Researcher: What kind of surface does the binder cover on this target, the DUF2155 domain-containing protein from Gymnodinialimonas ceratoperidinii?

The target sequence is: MSLRALDKMLGQPMDIELSIGQTVVFGRIAIRAVECRFPTADPGGDAFALIEILDLDGRDLFTGWMIASSPALNALEHARYDVWALGCSA

The starting minibinder, of 88 residues, is: NPSPEYSKKMREAKKLLVKLIDLVLNDPKGSTDEVLYLLSKIVKALKGGDPKEIIEVLEKLIEVVEDAGMSDEAKDVIIEFIRVLKKM

Predicted starting complex, target first:
């Protein structure tokens, strides 16, 4: 799973590659790649990424399917951080 | 440039699409390549802003949802999505 995380306070965008089931800590949040699906008949098409985002106290900030072509459609709503699914990577 | 009424209905349509994606992809029976393809076409058609194109794909998706035996909630969301799009 390819994703982009931004700390809006620090202005530090980062492109992150995660294996499915892997968690990364970015600033004060933990981002887990739960599933990533795309139609095999159109691999260059859209991708659907199931992402879980927790704060460091384990509170759920976001769990849901992000759409790589339309990141604003189902986005993390957070004052400091943005997280966008970019696609399913090998 | 879009009217306030159109923009409001577009926001309603986007919320229904997110709900539909959640209902379908969290169902084990919704993990088919056909479902993913139809969902990707709906997302692309929504970006193009053509309600008729979206409705055509939703009508195909309703048949797939019924044939797969997915929840009635998914079918109900598709019907409401079509209803909102017909008002645009």
């Amino acid at each position: 799973m390819s994703l982009r995380a931004l700390d809006k306070m620090l202005g530090q965008p980062m492109d992150i590659e995660l294996s499915i089931g892997q968690t990364v800590v970015f600033g004060r949040i933990a981002i887990r790649a739960v599933e990533c699906r795309f139609p095999t008949a159109d691999p260059g098409g859209d991708a659907f990424a199931l992402i879980e985002i927790l704060d460091l106290d384990g509170r759920d900030l976001f769990t849901g399917w992000m759409i790589a072509s339309s990141p604003a459609l189902n986005a993390l709503e957070h004052a400091r951080y943005d997280v966008w699914a970019l696609g399913c990577s090998a | 440039n879009p009217s306030p009424e159109y923009s409001k209905k577009m926001r309603e349509a986007k919320k229904l699409l997110v709900k539909l994606i959640d209902l379908v992809l969290n169902d084990p029976k919704g993990s088919t390549d056909e479902v993913l393809y139809l969902l990707s076409k709906i997302v692309k058609a929504l970006k193009g802003g053509d309600p008729k194109e979206i409705i055509e794909v939703l009508e195909k998706l309703i048949e797939v949802v019924e044939d797969a035996g997915m929840s009635d909630e998914a079918k109900d969301v598709i019907i409401e999505f079509i209803r909102v799009l017909k008002k645009m």

Modeller: It covers a hydrophobic patch on the target's strands, made of Phe48, Trp65 and Ile67, with Leu73 on a nearby helix. Arg37 and the loop after it form a more polar border. Two binder helices lie across this surface. All structures and effects on binding here are computed, so they are informed guesses and not measurements. Each round makes one substitution in the running best and is compared with it.

Researcher: Is the target predicted to be bound less tightly after L39P?

Modeller: Yes, far less tightly. Leu39, in the binder's second helix, rests on the target's Phe48. Proline still reaches that ring, but the binder's Ile21 and Ser40 lose it, and Val43 loses the target's Ile67. Proline cannot donate a backbone hydrogen bond and probably distorts the helix, which a few new contacts at the edge do not offset.

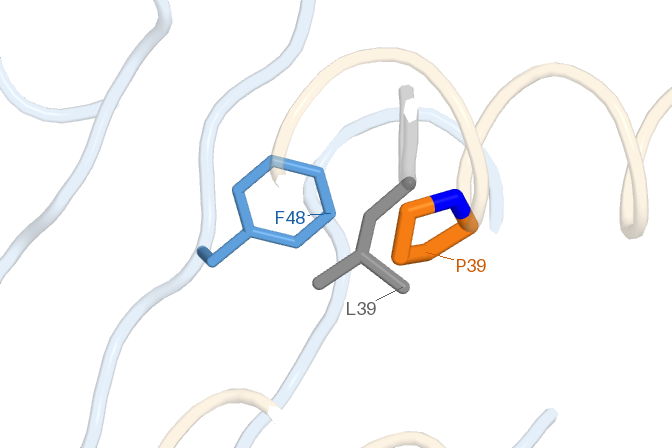
L39P beside the target's Phe48, with the old side chain gray, the new one orange and target residues blue. Only one of the repeated predictions is pictured each time, with dashes for its possible hydrogen bonds; some don't hold up in repeat predictions, and the text doesn't count them.

Researcher: What does D22E do to predicted binding?

Modeller: Nothing notable. Asp22, in the first helix, only grazes the target's Trp65. Glutamate keeps the charge and reaches further, yet merely brushes Gly64, Trp65 and Asn74, so little seems to depend on this swap. The starting design remains the running best.

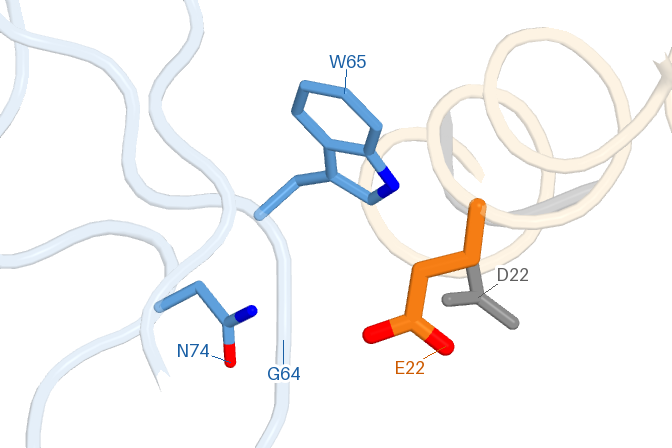
D22E with the target's Gly64, Trp65 and Asn74.

Researcher: What would you expect from V43R?

Modeller: Expect weaker binding. Val43, in the second helix, sits against the target's Ile67. Arginine keeps that contact and adds a salt bridge to Asp46 and a hydrogen bond to Ser69. However, the binder's Lys47 loses its bond to the Ser69 backbone, and Ser40 comes off the target's Phe48. The long side chain may crowd its neighbours.

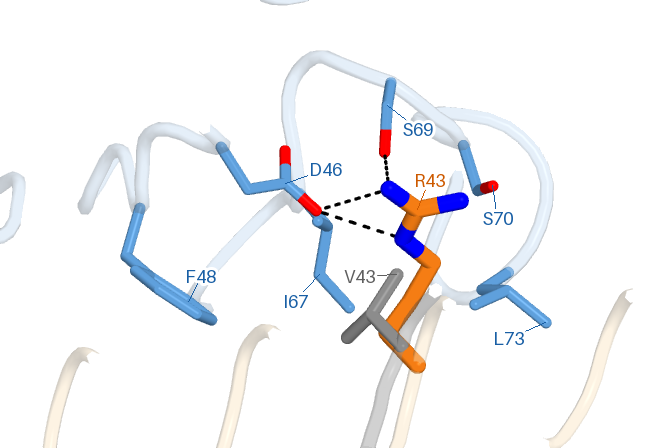
V43R among the target's Asp46, Phe48, Ile67, Ser69, Ser70 and Leu73.

Researcher: Does the modelled grip loosen after L36K?

Modeller: Yes, greatly. Leu36, also in the second helix, nestles among the target's Arg37, Phe38, Pro39 and Phe48. Lysine forms a hydrogen bond to the Phe38 backbone but gives up Arg37 and Phe48. A positive charge next to an arginine is plausibly unwelcome.

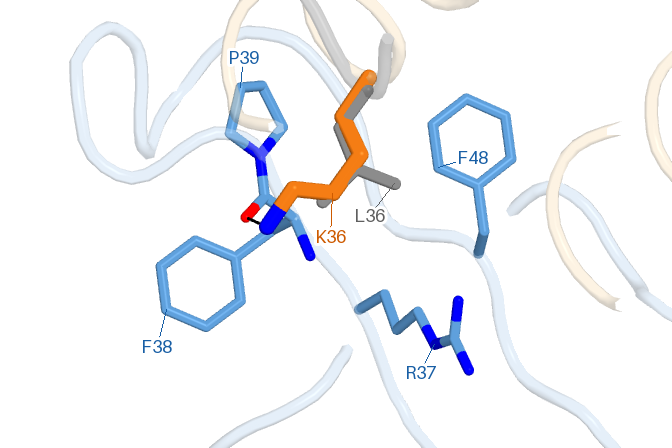
L36K with the target's Arg37, Phe38, Pro39 and Phe48.

Researcher: And what does L36Y do?

Modeller: It strengthens predicted binding. Tyrosine also gives up the target's Phe48, but it stays against Arg37, Phe38 and Pro39 and adds a hydrogen bond to Arg37. A flat ring with a polar tip seems to suit this partly greasy, partly charged spot. Tyr36 enters the running best.

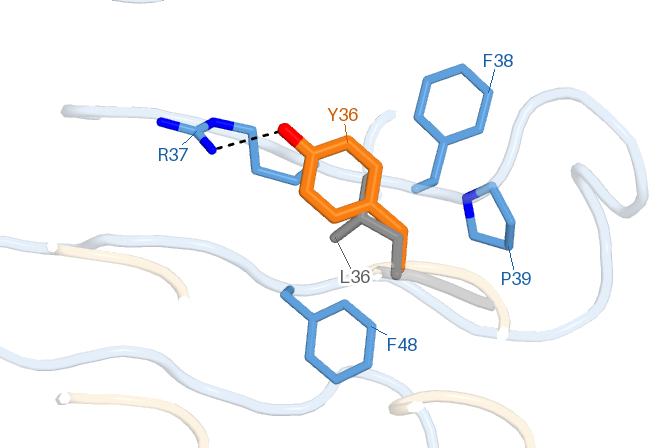
L36Y against the target's Arg37, Phe38, Pro39 and Phe48.

Researcher: What would you expect if Y36W follows?

Modeller: Expect much weaker binding. Tryptophan reaches the target's Phe48 and Trp65, but loses Phe38 and the hydrogen bond to Arg37. The binder's Asp33 also loses its hold on the target's Pro39 and the Thr40 backbone. The larger ring probably sits differently and unsettles the fit along this loop.

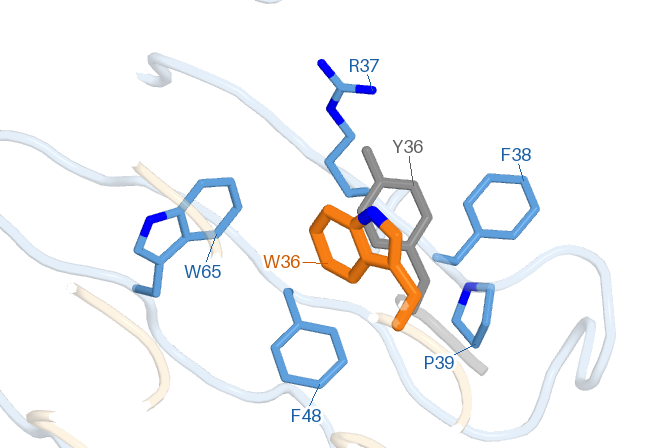
Y36W with the target's Arg37, Phe38, Pro39, Phe48 and Trp65.

Researcher: Is binding predicted to be less tight after Y36S?

Modeller: Yes, less tight. Serine touches only the target's Pro39, leaving Arg37 and Phe38 behind. It has a hydroxyl, as tyrosine does, but apparently lacks the reach to use it and the bulk to fill the space. Tyr36 stays.

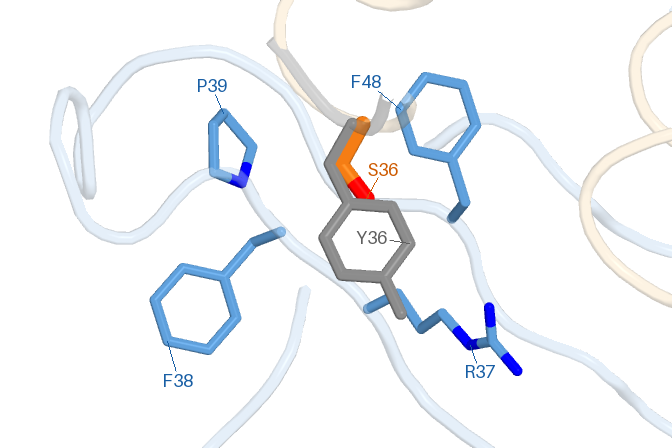
Y36S near the target's Arg37, Phe38, Pro39 and Phe48.

Researcher: What does D33Q do to binding?

Modeller: It strengthens it, in the prediction. Asp33, early in the second helix, touches the target's Pro39 and hydrogen bonds to both the side chain and backbone of Thr40. Glutamine lets go of Pro39, keeps those bonds and adds one to the Phe38 backbone. Its amide can donate as well as accept, which probably suits an exposed loop. The binder's Leu17, Val43 and Lys47 also settle onto the target's Ile67, Phe48 and Ser69, respectively. Gln33 joins Tyr36 in the running best.

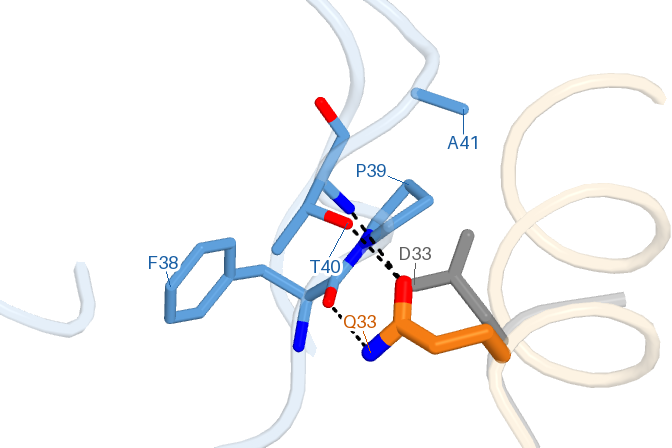
D33Q beside the target's Phe38, Pro39, Thr40 and Ala41.

Researcher: What would you expect from L25I?

Modeller: Expect far weaker binding. Leu25, in the first helix, lies on the target's Phe48 and Trp65, and isoleucine touches both too. The losses come elsewhere: the binder's Leu17 leaves the target's Ile67, and Ser40 leaves Phe48 and the Asp46 backbone. Branching closer to the main chain may change how the helices seat.

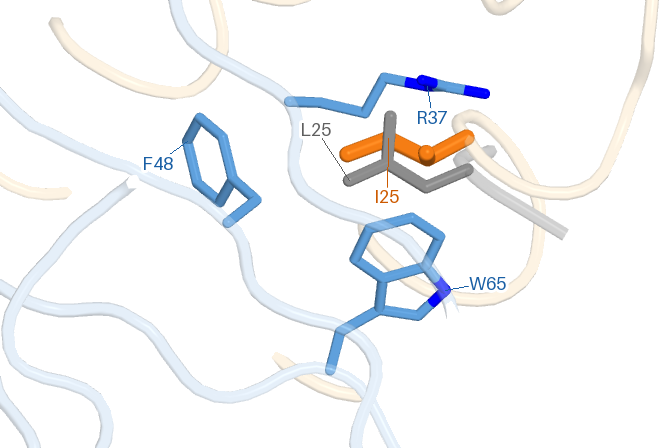
L25I with the target's Arg37, Phe48 and Trp65.

Researcher: Will the target be held less tightly after L25V?

Modeller: Yes, far less by the prediction, which finds no reliable placement for the binder. There are therefore no new contacts to interpret. Valine is shorter than leucine and might fail to span the target's two aromatic rings, but that is conjecture.

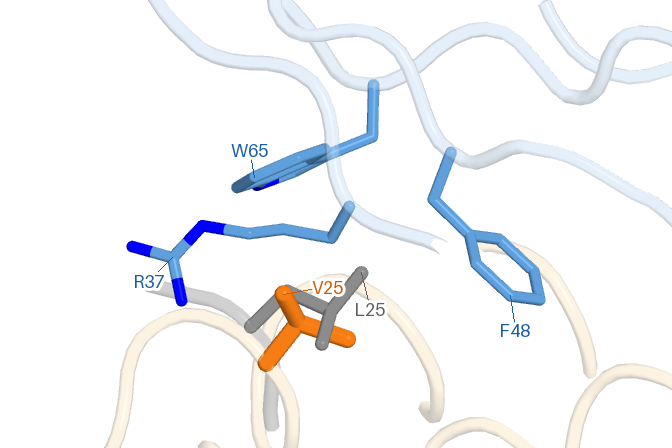
L25V with Arg37, Phe48 and Trp65 of the target.

Researcher: What does Y36E do?

Modeller: It weakens predicted binding sharply. Glutamate keeps tyrosine's contacts with the target's Arg37, Phe38 and Pro39, and even makes a salt bridge to Arg37. Meanwhile the binder's Leu17 and Val43 lose the target's Ile67 and Phe48. The charge pair probably cannot repay the cost of shedding water and giving up the ring.

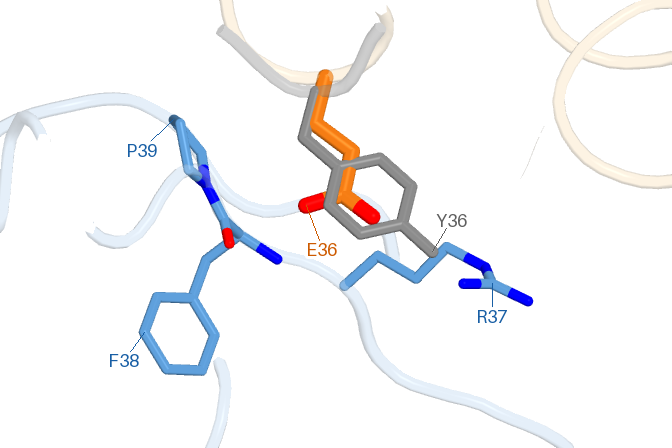
Y36E against the target's Arg37, Phe38 and Pro39.

Researcher: What would you expect with V18A?

Modeller: Expect much weaker binding. Val18, in the first helix, fits against the target's Leu73 and Asn74, whereas alanine only skims Leu73. The binder's Leu17, Ile21 and Val43 each lose a hydrophobic contact too, suggesting that bulk here steadies the wider interface.

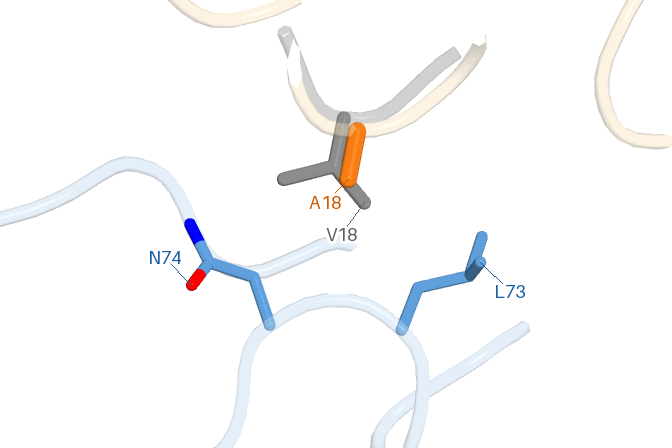
V18A beside the target's Leu73 and Asn74.

Researcher: Is the predicted hold any looser after V18I?

Modeller: No, it is about equally tight. Isoleucine meets the target's Leu73 and Asn74 just as valine does. The extra carbon seems to be accommodated without benefit, and the running best keeps Val18.

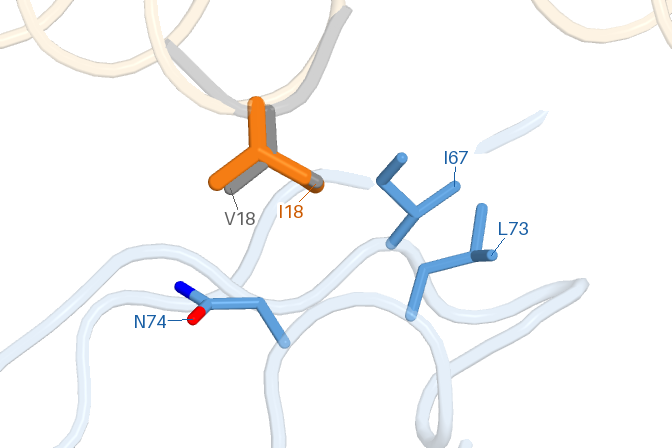
V18I with the target's Ile67, Leu73 and Asn74.

Researcher: What does S31P do to binding?

Modeller: It is predicted to weaken it greatly. Ser31, in the loop between the two helices, hydrogen bonds to the target's Arg37. Proline has no hydroxyl and hardly reaches that residue. The binder's Gln33 and Tyr36 both lose the target's Phe38, so a stiffened loop may also misplace the start of the second helix.

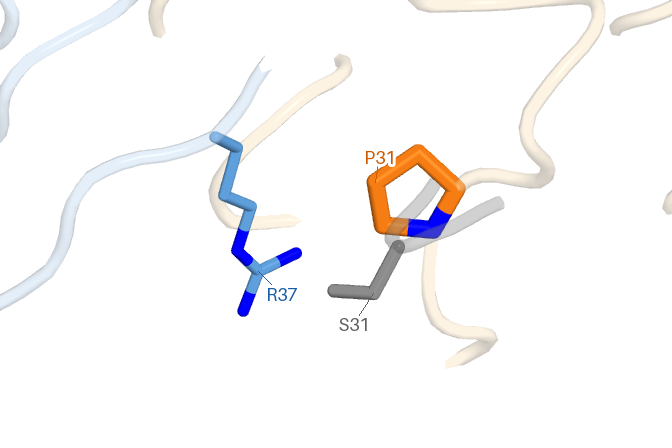
S31P near the target's Arg37.

Researcher: What would you expect from V43T?

Modeller: Expect stronger binding, probably. Threonine has nearly valine's shape and keeps its contacts with the target's Phe48 and Ile67, while adding a hydrogen bond to Asp46. The binder's Ser40 and Lys44 gain contacts with the target's Asp46 and Gly45, though Lys47 loses some of its hold on Ser69. Arginine also reached Asp46, so the advantage here may be doing so compactly. Thr43 is carried forward with Gln33 and Tyr36.

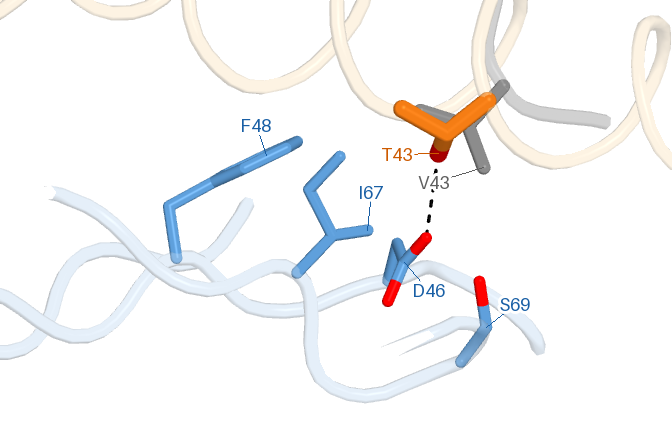
V43T among the target's Asp46, Phe48, Ile67 and Ser69.

Researcher: Is the target predicted to be bound less tightly after L25Y?

Modeller: Yes, much less. Tyrosine keeps the target's Trp65 but abandons Phe48 for Glu35 and Arg37. The binder's Asp22 picks up a hydrogen bond to Trp65, but Asn26 loses its own, Ser31 loses its bond to Arg37, and Val18 leaves Leu73. The ring appears too large for leucine's place.

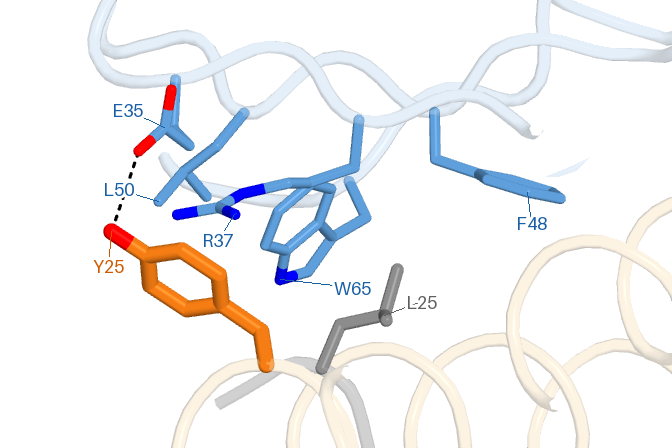
L25Y with the target's Glu35, Arg37, Phe48, Leu50 and Trp65.

Researcher: What does L25N do?

Modeller: It weakens predicted binding severely, and the binder's position is too uncertain to read contacts from. Asparagine branches where leucine does, but its polar amide is presumably a poor partner for the target's Phe48 and Trp65. Leu25 stays.

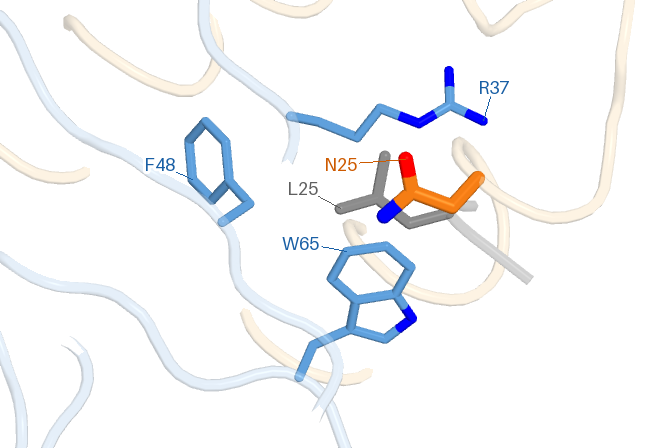
L25N with the target's Arg37, Phe48 and Trp65.

Researcher: What would you expect from I21F?

Modeller: Expect far weaker binding. Ile21, in the first helix, touches the target's Phe48, Trp65 and Ile67 together. Phenylalanine loses Trp65, and the binder's Thr43 comes away from Phe48. A rigid ring probably fits this hollow poorly, hydrophobic though it is.

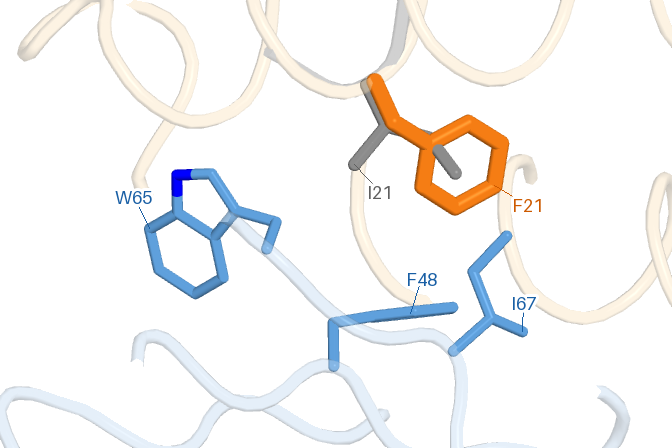
I21F against the target's Phe48, Trp65 and Ile67.

Researcher: Which design comes out best overall?

Modeller: The one carrying D33Q, L36Y and V43T. It is predicted to bind far better than the start, with a confidently modelled interface.

Its sequence is: NPSPEYSKKMREAKKLLVKLIDLVLNDPKGSTQEVYYLLSKITKALKGGDPKEIIEVLEKLIEVVEDAGMSDEAKDVIIEFIRVLKKM

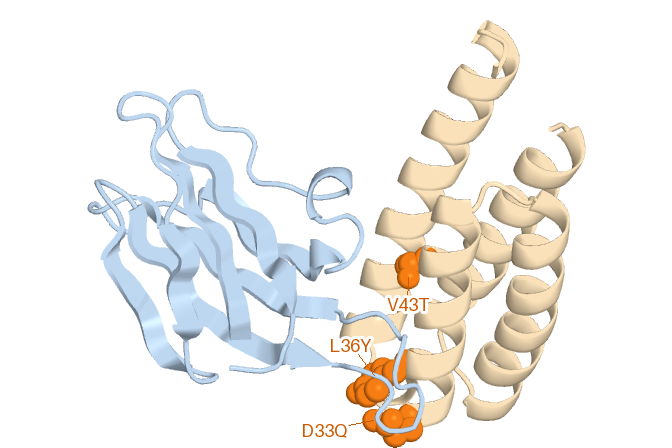
The whole final complex, with the target pale blue, the binder pale orange and the side chains that differ from the start as orange spheres.

Researcher: So what does this target want from a binder?

Modeller: The predictions favor closely fitted aliphatic side chains over the target's Phe48, Trp65, Ile67 and Leu73. In the binder that means leucine at 25, where every replacement tried fares much worse, isoleucine at 21, valine or isoleucine at 18, and leucine at 39. Around the rim they favor neutral hydrogen-bonding groups: Ser31 and Tyr36 for the target's Arg37, Gln33 for the Phe38 to Thr40 loop, and Thr43 for Asp46. Position 22 accepts either acidic residue.

They disfavor proline at 31 or 39, aromatic rings at 21 or 25, tryptophan at 36, and shrinking 18 or 36. They also argue against lysine or glutamate at 36 and arginine at 43, even where a salt bridge forms, since a new bond seems to help only if the surrounding fit survives.